# Fitting a minibinder to a MaoC family dehydratase

Let us begin with a methionine. It sat on a helix of our target, a MaoC family dehydratase, between an exposed β-strand and a helical surface bordered by arginines. An 87-residue minibinder covered this site, pairing one strand with the target's and laying its helices alongside.

The target sequence: MKTPRFDAVHVGDLLPGLVAGPITRHTLGVYAGASGDYNPLHIDADVARQAGMTDVIAHGMLSAAYLARVINRWVDQAALRHLGVRFVAITHLGDTVCCQAKVTGKFVQDEENRVELELTARNQAGQIKLTGSAVVALP

The starting binder: SIFSFLGKSFDITESDLPRDENGKVISPADLNGDKNDKETLKKLFKKLMKKKGVSDKDAEKIFEKMLEVFGPEDALILLILAYSVFI

Every structure and binding change here was predicted by computation, not observed. A script chose the replacements and built each candidate on the best design so far, the current lead.

## 1. F10Y+F70R

We start with two binder phenylalanines. Phe10, on the strand, lay against target Met61, Ala64, Val85 and Phe87; Phe70, on the second helix, covered target Thr27, Val30, Tyr31 and Leu62.

F10Y+F70R left the predicted hold on the target looser, so the starting design remained the current lead. Tyr10 kept its backbone pairing but lost Ala64 and Val85, and Arg70 only brushed the surface. Both largely nonpolar patches probably suited a plain aromatic ring better.

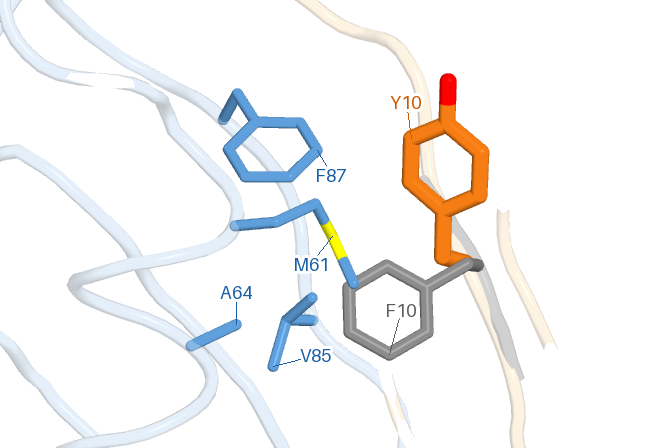
F10Y beside target Met61, Ala64, Val85 and Phe87, with the old side chain gray, the new one orange and target residues blue. Dashes in these pictures mark polar contacts in a single prediction; only those that persist from model to model count as bonds in the text.

## 2. L17E+K65R+F86L

In the binder, loop residue Leu17 rested on target Leu80, second-helix Lys65 met target Val30, and third-helix Phe86 grazed target Ser35 and Asp37.

Following L17E+K65R+F86L, the complex showed severely impaired predicted binding, and the candidate was dropped. The binder could not be placed reliably, so no contacts explained the result. A charge beside Leu80 was one possible cause.

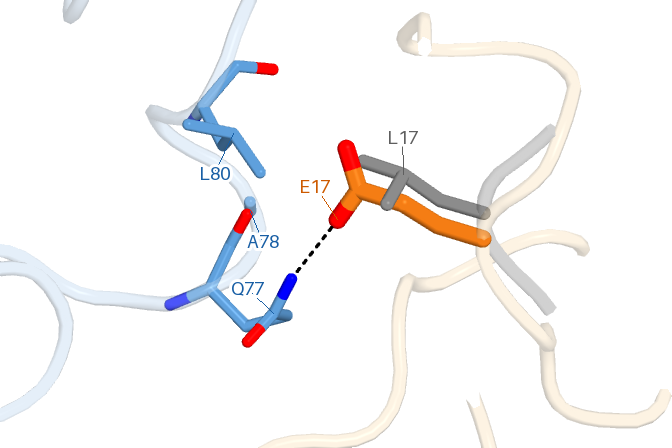
L17E with target Gln77, Ala78 and Leu80.

## 3. G7S+K52L

Now consider Gly7, on the binder's strand, which paired backbone to backbone with target Phe87. Lys52, on the first helix, touched target Gly36.

The G7S+K52L variant showed greatly reduced binding in the prediction and was set aside. Again, no trustworthy arrangement emerged. The strand may have needed glycine's small size or flexibility, but either replacement could have been responsible.

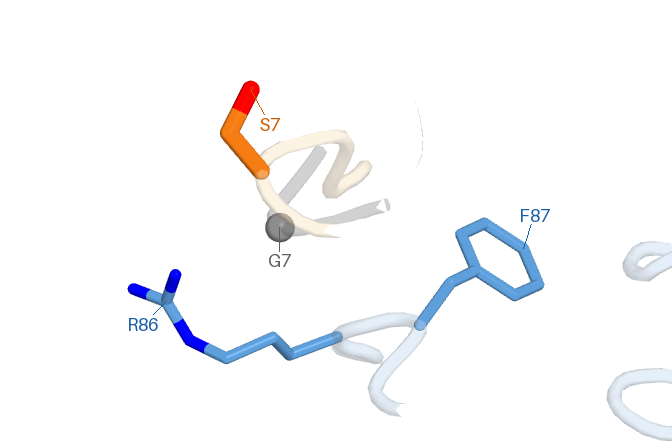
G7S with target Arg86 and Phe87.

## 4. F5Y+I12Q

Binder Phe5, in the opening loop, leaned on target Phe87. Ile12, on the binder's strand, met target Leu83 through both packing and backbone hydrogen bonding.

The prediction flagged F5Y+I12Q as looser than the current lead, which stayed. Tyr5 added target Ile90, but Gln12 kept only the backbone bond, and binder Phe10 lost target Ala64 and Val85. A polar amide was probably a poor neighbour for Leu83.

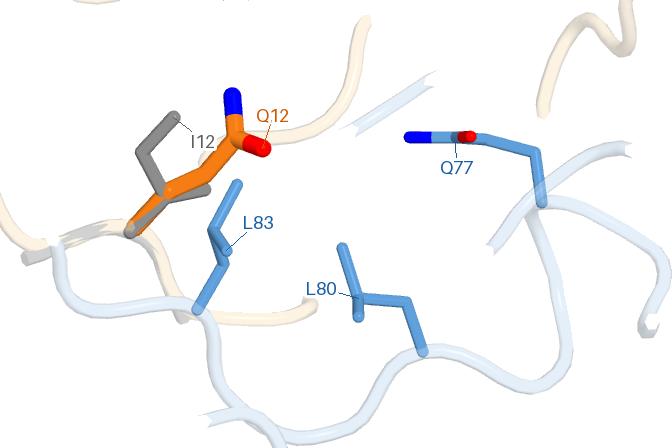
I12Q with target Gln77, Leu80 and Leu83.

## 5. L48F+I77Y

Leu48, on the binder's first helix, had no lasting target contact. Ile77, on its third, sat among target Ala65, Ala68, Arg69 and Asn72.

Against the current lead, L48F+I77Y was computed to be better, and both replacements were carried forward. Phe48 reached target Ser35. Tyr77 kept the alanines and exchanged Arg69 and Asn72 for packing and hydrogen bonding with target Gln77. The longer reach of either ring could have supplied the gain.

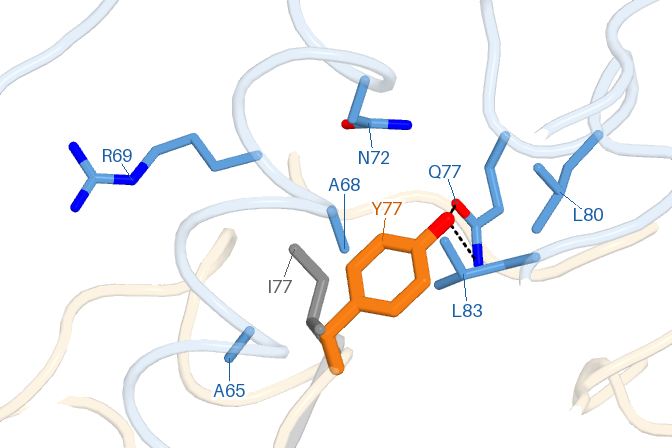
I77Y with target Ala65, Ala68, Arg69, Asn72 and Gln77.

## 6. L6V+L78I+L81M

Next came three binder leucines. Loop residue Leu6 touched target Ala89. On the third helix, Leu78 met target Tyr31, Leu62 and Ala65, its backbone hydrogen-bonding to Tyr31, while Leu81 covered target Met61, Ala64 and Ala65.

When evaluated, L6V+L78I+L81M helped predicted binding and gave a new current lead. Val6 added target Val88, Met81 added target Leu83, and Ile78 kept only its packing with Tyr31 and Leu62. Perhaps flexible methionine fitted better between the target's helix and strand, though its contribution was not isolated.

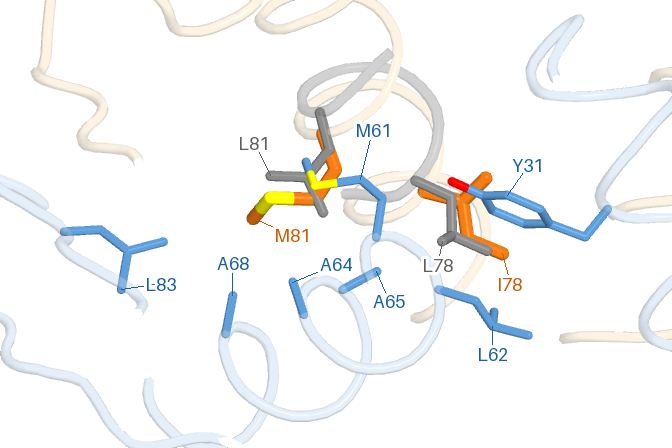
L81M and L78I with target Tyr31, Met61, Leu62, Ala64, Ala65 and Leu83.

## 7. F3H+E73R

Binder Phe3, in the opening loop, had no regular partner. Glu73, on the third helix, formed a salt bridge with target Arg69.

F3H+E73R tightened the modelled hold, and both replacements were kept. That may surprise you: His3 found no steady contact, and binder Arg73 lay against the like-charged target Arg69. These contacts did not explain the gain. Adjustments elsewhere may have helped, including a hydrogen bond from binder Ser27 to the backbone of target Gln77.

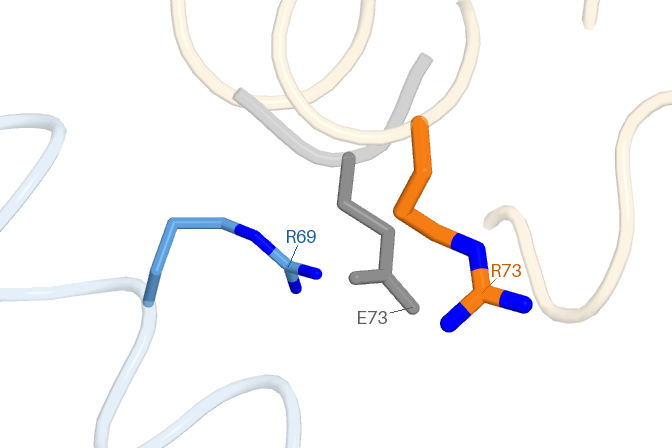
E73R with target Arg69.

## 8. I12W+Y77N

Back on the strand, binder Ile12 still lay against target Leu83. On the third helix, Tyr77 by now touched target Arg69, Asn72 and Gln77.

Following I12W+Y77N, the complex showed improved predicted binding, and this candidate became the current lead. Trp12 preserved the backbone pairing and spanned target Met61, Leu83 and Val85. Asn77 settled on target Ala65 and Ala68 and hydrogen-bonded to Asn72. The broad indole plausibly filled the hydrophobic patch better, although the asparagine may have contributed too.

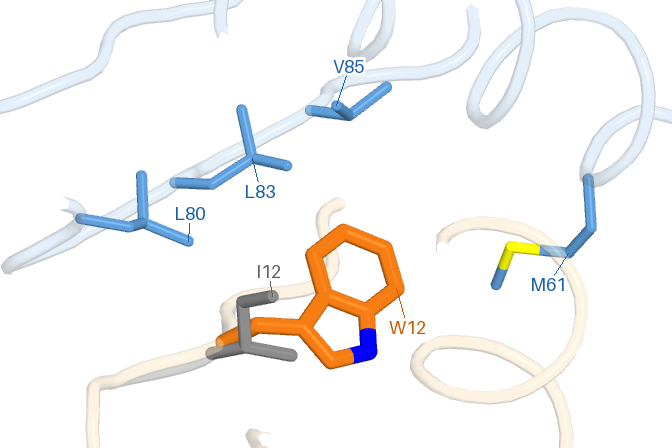
I12W with target Met61, Leu80, Leu83 and Val85.

## 9. L76Y+N77R

Here two neighbours on the binder's third helix changed. Leu76 touched target Gln77, while Asn77 engaged target Ala65, Ala68 and Asn72.

The L76Y+N77R variant showed sharply reduced computed binding and was discarded. Tyr76 scarcely reached Gln77. Arg77 hydrogen-bonded to target Asn72 and Gln77, but also pressed against target Arg69. Accommodating a long, charged side chain there may have cost more than those bonds returned.

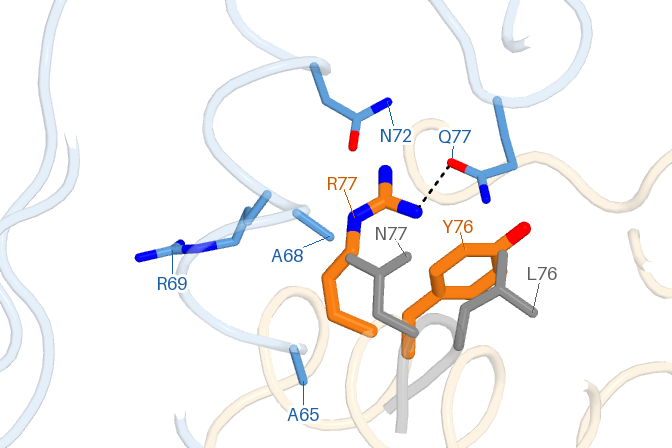
N77R and L76Y with target Ala65, Ala68, Arg69, Asn72 and Gln77.

## 10. I2L+I62L

Near the binder's amino terminus, Ile2 at this stage only skimmed target His42. Ile62, on the second helix, covered target Gly33 and Ala34.

I2L+I62L came out of the prediction about level with the current lead, which was retained. Leu2 met target Leu41, and Leu62 kept the same partners. Both positions apparently tolerated a similar aliphatic shape.

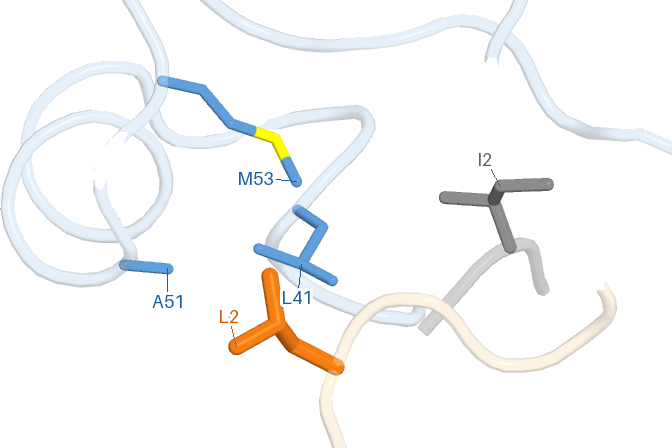
I2L, with the old binder laid onto the new pose, near target Leu41, Ala51 and Met53.

## 11. W12M+I62K

Recall that binder Trp12 bridged target Met61, Leu83 and Val85, while binder Ile62 lay over target Gly33 and Ala34.

Compared with the current lead, W12M+I62K was computed to be worse and went no further. Met12 touched target Leu80 and Leu83 but not Met61 or Val85. Lys62 lost Ala34 and hydrogen-bonded to target Tyr38. Binder Phe5 and Phe10 also left target Phe87, so thinner hydrophobic coverage was a likely cause.

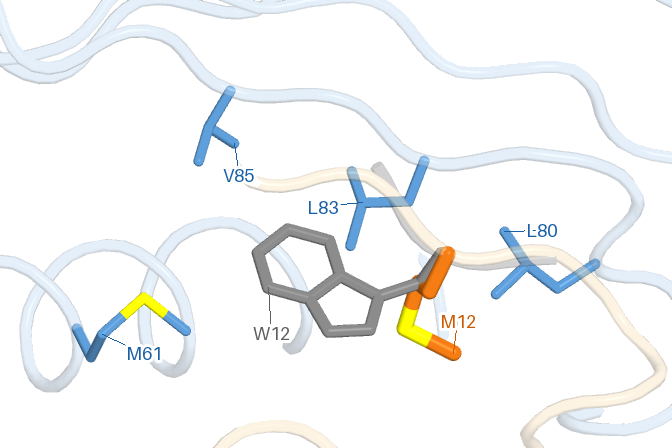
W12M with target Met61, Leu80, Leu83 and Val85.

## 12. K8D+I62K

Lys8, on the binder's strand, paired through its backbone with target Phe87. It changed together with binder Ile62, the cover for target Gly33 and Ala34.

On evaluation, K8D+I62K hurt predicted binding badly, and the current lead stood. The binder shifted: Asp8 kept the backbone pairing, but Lys62 had no stable partner, and binder Phe5 left target Met61 and Phe87. The altered charges may have unsettled the fit in both regions.

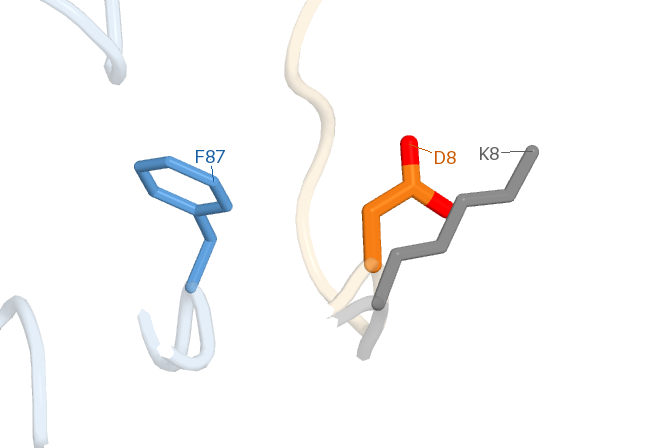
K8D with target Phe87.

## 13. S9T+N77R

Binder Ser9, on the strand, rested against target Arg86. Binder Asn77 sat on target Ala65 and Ala68 and hydrogen-bonded to target Asn72.

S9T+N77R left the predicted hold far looser, and neither replacement was kept. Thr9 made only glancing contact. Arg77 again bonded to target Asn72 and Gln77, while binder Arg73 again lost hydrogen bonding to Asn72. Two large losses sharing N77R suggested that this arginine disturbed its neighbours.

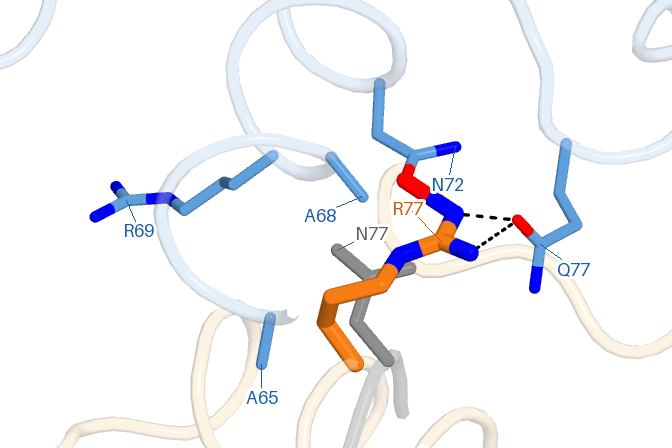
N77R with target Ala65, Ala68, Arg69, Asn72 and Gln77.

## 14. F10M+L17I

On the binder's strand, Phe10 now contacted target Met61 and Phe87. In the following loop, Leu17 touched target Gln77 and Leu80.

Following F10M+L17I, the modelled complex showed impaired binding, and the current lead stayed. Both new residues kept the old partners, so the contacts explained little, though binder Arg73 lost its backbone's bond to target Asn72. Side-chain shape may have mattered beyond hydrophobicity alone.

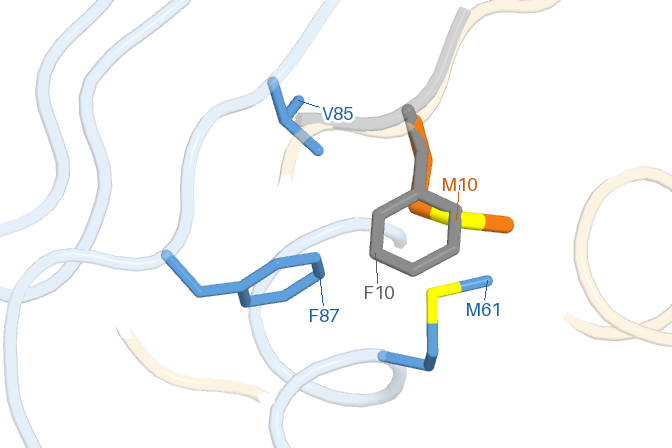
F10M with target Met61, Val85 and Phe87.

## 15. S9T+D11S

Stay with the binder's strand, where Ser9 touched target Arg86, and Asp11 both contacted and hydrogen-bonded to target His82.

The S9T+D11S variant showed essentially unchanged predicted binding and was not adopted. Thr9 just grazed target Val85 and Arg86, and Ser11 touched His82 without the hydrogen bond. Those interactions seemed dispensable, which also pointed to N77R as the main liability in candidate 13.

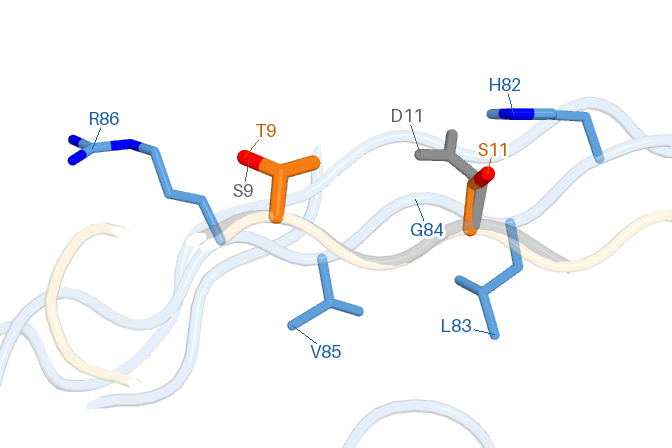
D11S and S9T along the target strand from His82 to Arg86.

## 16. F5M+A82I

Binder Phe5 reached from its loop to target Met61 and Phe87. Ala82, on the binder's third helix, met target Ser35.

The prediction marked F5M+A82I as looser than the current lead, so it was dropped. Ile82 added target Tyr31 and Ala34, but binder Phe70 lost Tyr31, and Met5 lost Met61. The isoleucine may have crowded a useful neighbour, or the missing ring may have been the cost.

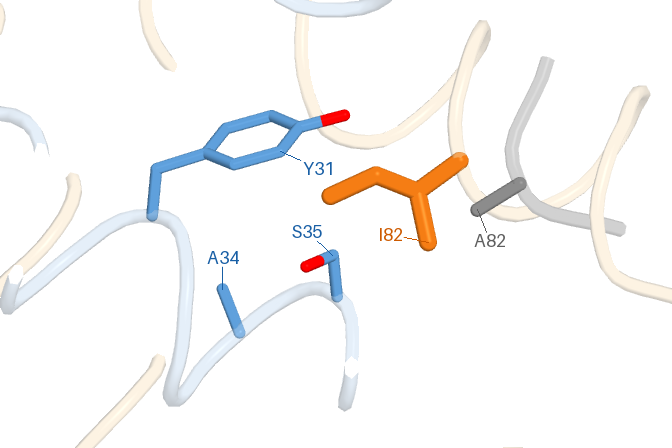
A82I with target Tyr31, Ala34 and Ser35.

## 17. S4K+K8D+D11S

Binder Ser4, in the opening loop, had no persistent contact. On the strand, Lys8 paired with target Phe87, and Asp11 bonded to target His82.

Set against the current lead, S4K+K8D+D11S was computed to be worse and was rejected. Lys4 stayed unengaged, Asp8 kept its pairing, and Ser11 hardly touched the target. Binder Phe5 lost target Met61 and Phe87, as in candidate 12, and binder Trp12 lost Met61. The shared K8D was therefore a plausible, unproven cause.

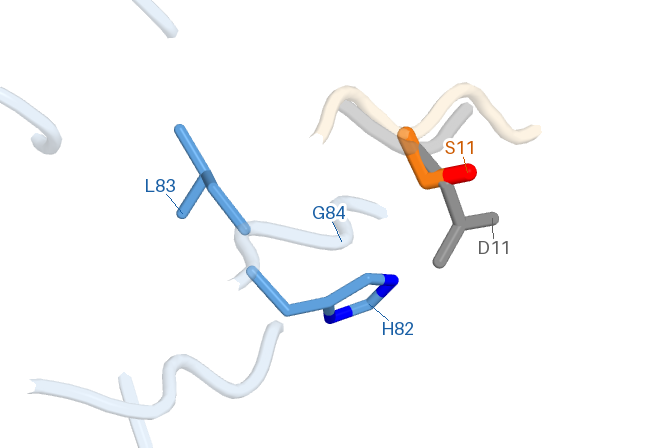
D11S with target His82, Leu83 and Gly84.

## 18. R73K+D74N+L79Y

On the third helix, binder Arg73 lay against the target's Arg69, Asn72 and Arg73, hydrogen-bonding with Asn72. Binder Asp74 touched target Tyr66 and formed a salt bridge with Arg69, while binder Leu79 brushed target Ala34.

R73K+D74N+L79Y, once evaluated, greatly hurt predicted binding, and the current lead remained. Lys73 lost the hydrogen bonds, Asn74 kept its packing without the salt bridge, and Tyr79 found no steady partner. Losing this polar network was the likeliest explanation.

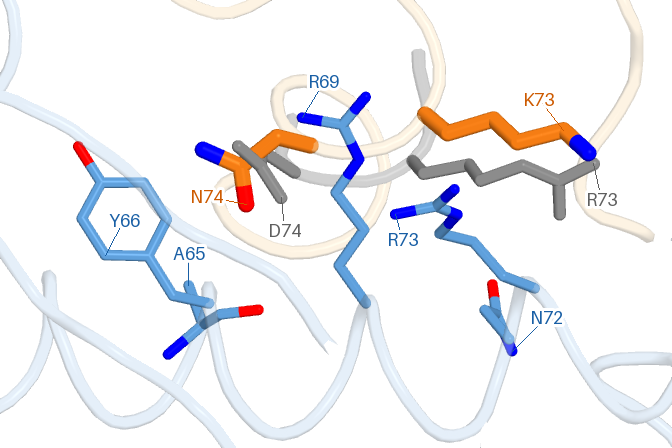
R73K and D74N with target Ala65, Tyr66, Arg69, Asn72 and Arg73.

## What the target wanted

The best design overall was candidate 8, predicted to bind far better than the start, with a confidently modelled interface. It carried F3H+L6V+I12W+L48F+E73R+I77N+L78I+L81M.

Its sequence: SIHSFVGKSFDWTESDLPRDENGKVISPADLNGDKNDKETLKKLFKKFMKKKGVSDKDAEKIFEKMLEVFGPRDALNILIMAYSVFI

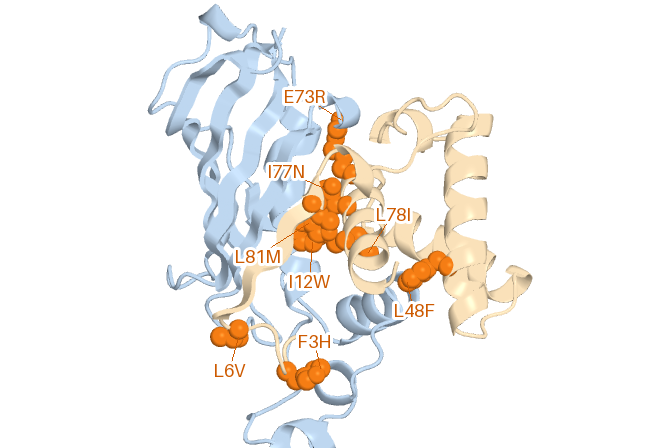
The whole final complex, with the target pale blue, the binder pale orange and side chains that differ from the start as orange spheres.

So what should you take home? Replacements always came in groups, so lessons about single positions are inferences. The predictions favored a binder strand paired with target Leu83, Val85 and Phe87, with aromatic side chains gathered around our opening methionine, target Met61. Binder Phe5, Phe10 and Trp12 filled that role, and candidates with more polar or more flexible residues there fell behind.

On the binder's helices, the predictions favored Phe70 against target Tyr31 and Leu62, isoleucine or leucine at 62, and nonpolar side chains at 78 and 81. Around target Arg69 and Asn72, they favored polar partners: binder Asp74 for the salt bridge, with Arg73 and a compact Asn77 for hydrogen bonds.

Binder positions 2, 9 and 11 appeared to tolerate modest changes. Elsewhere, the predictions favored keeping binder Gly7 and Leu17, and avoiding aspartate at 8, lysine at 62 and, most clearly, arginine at 77.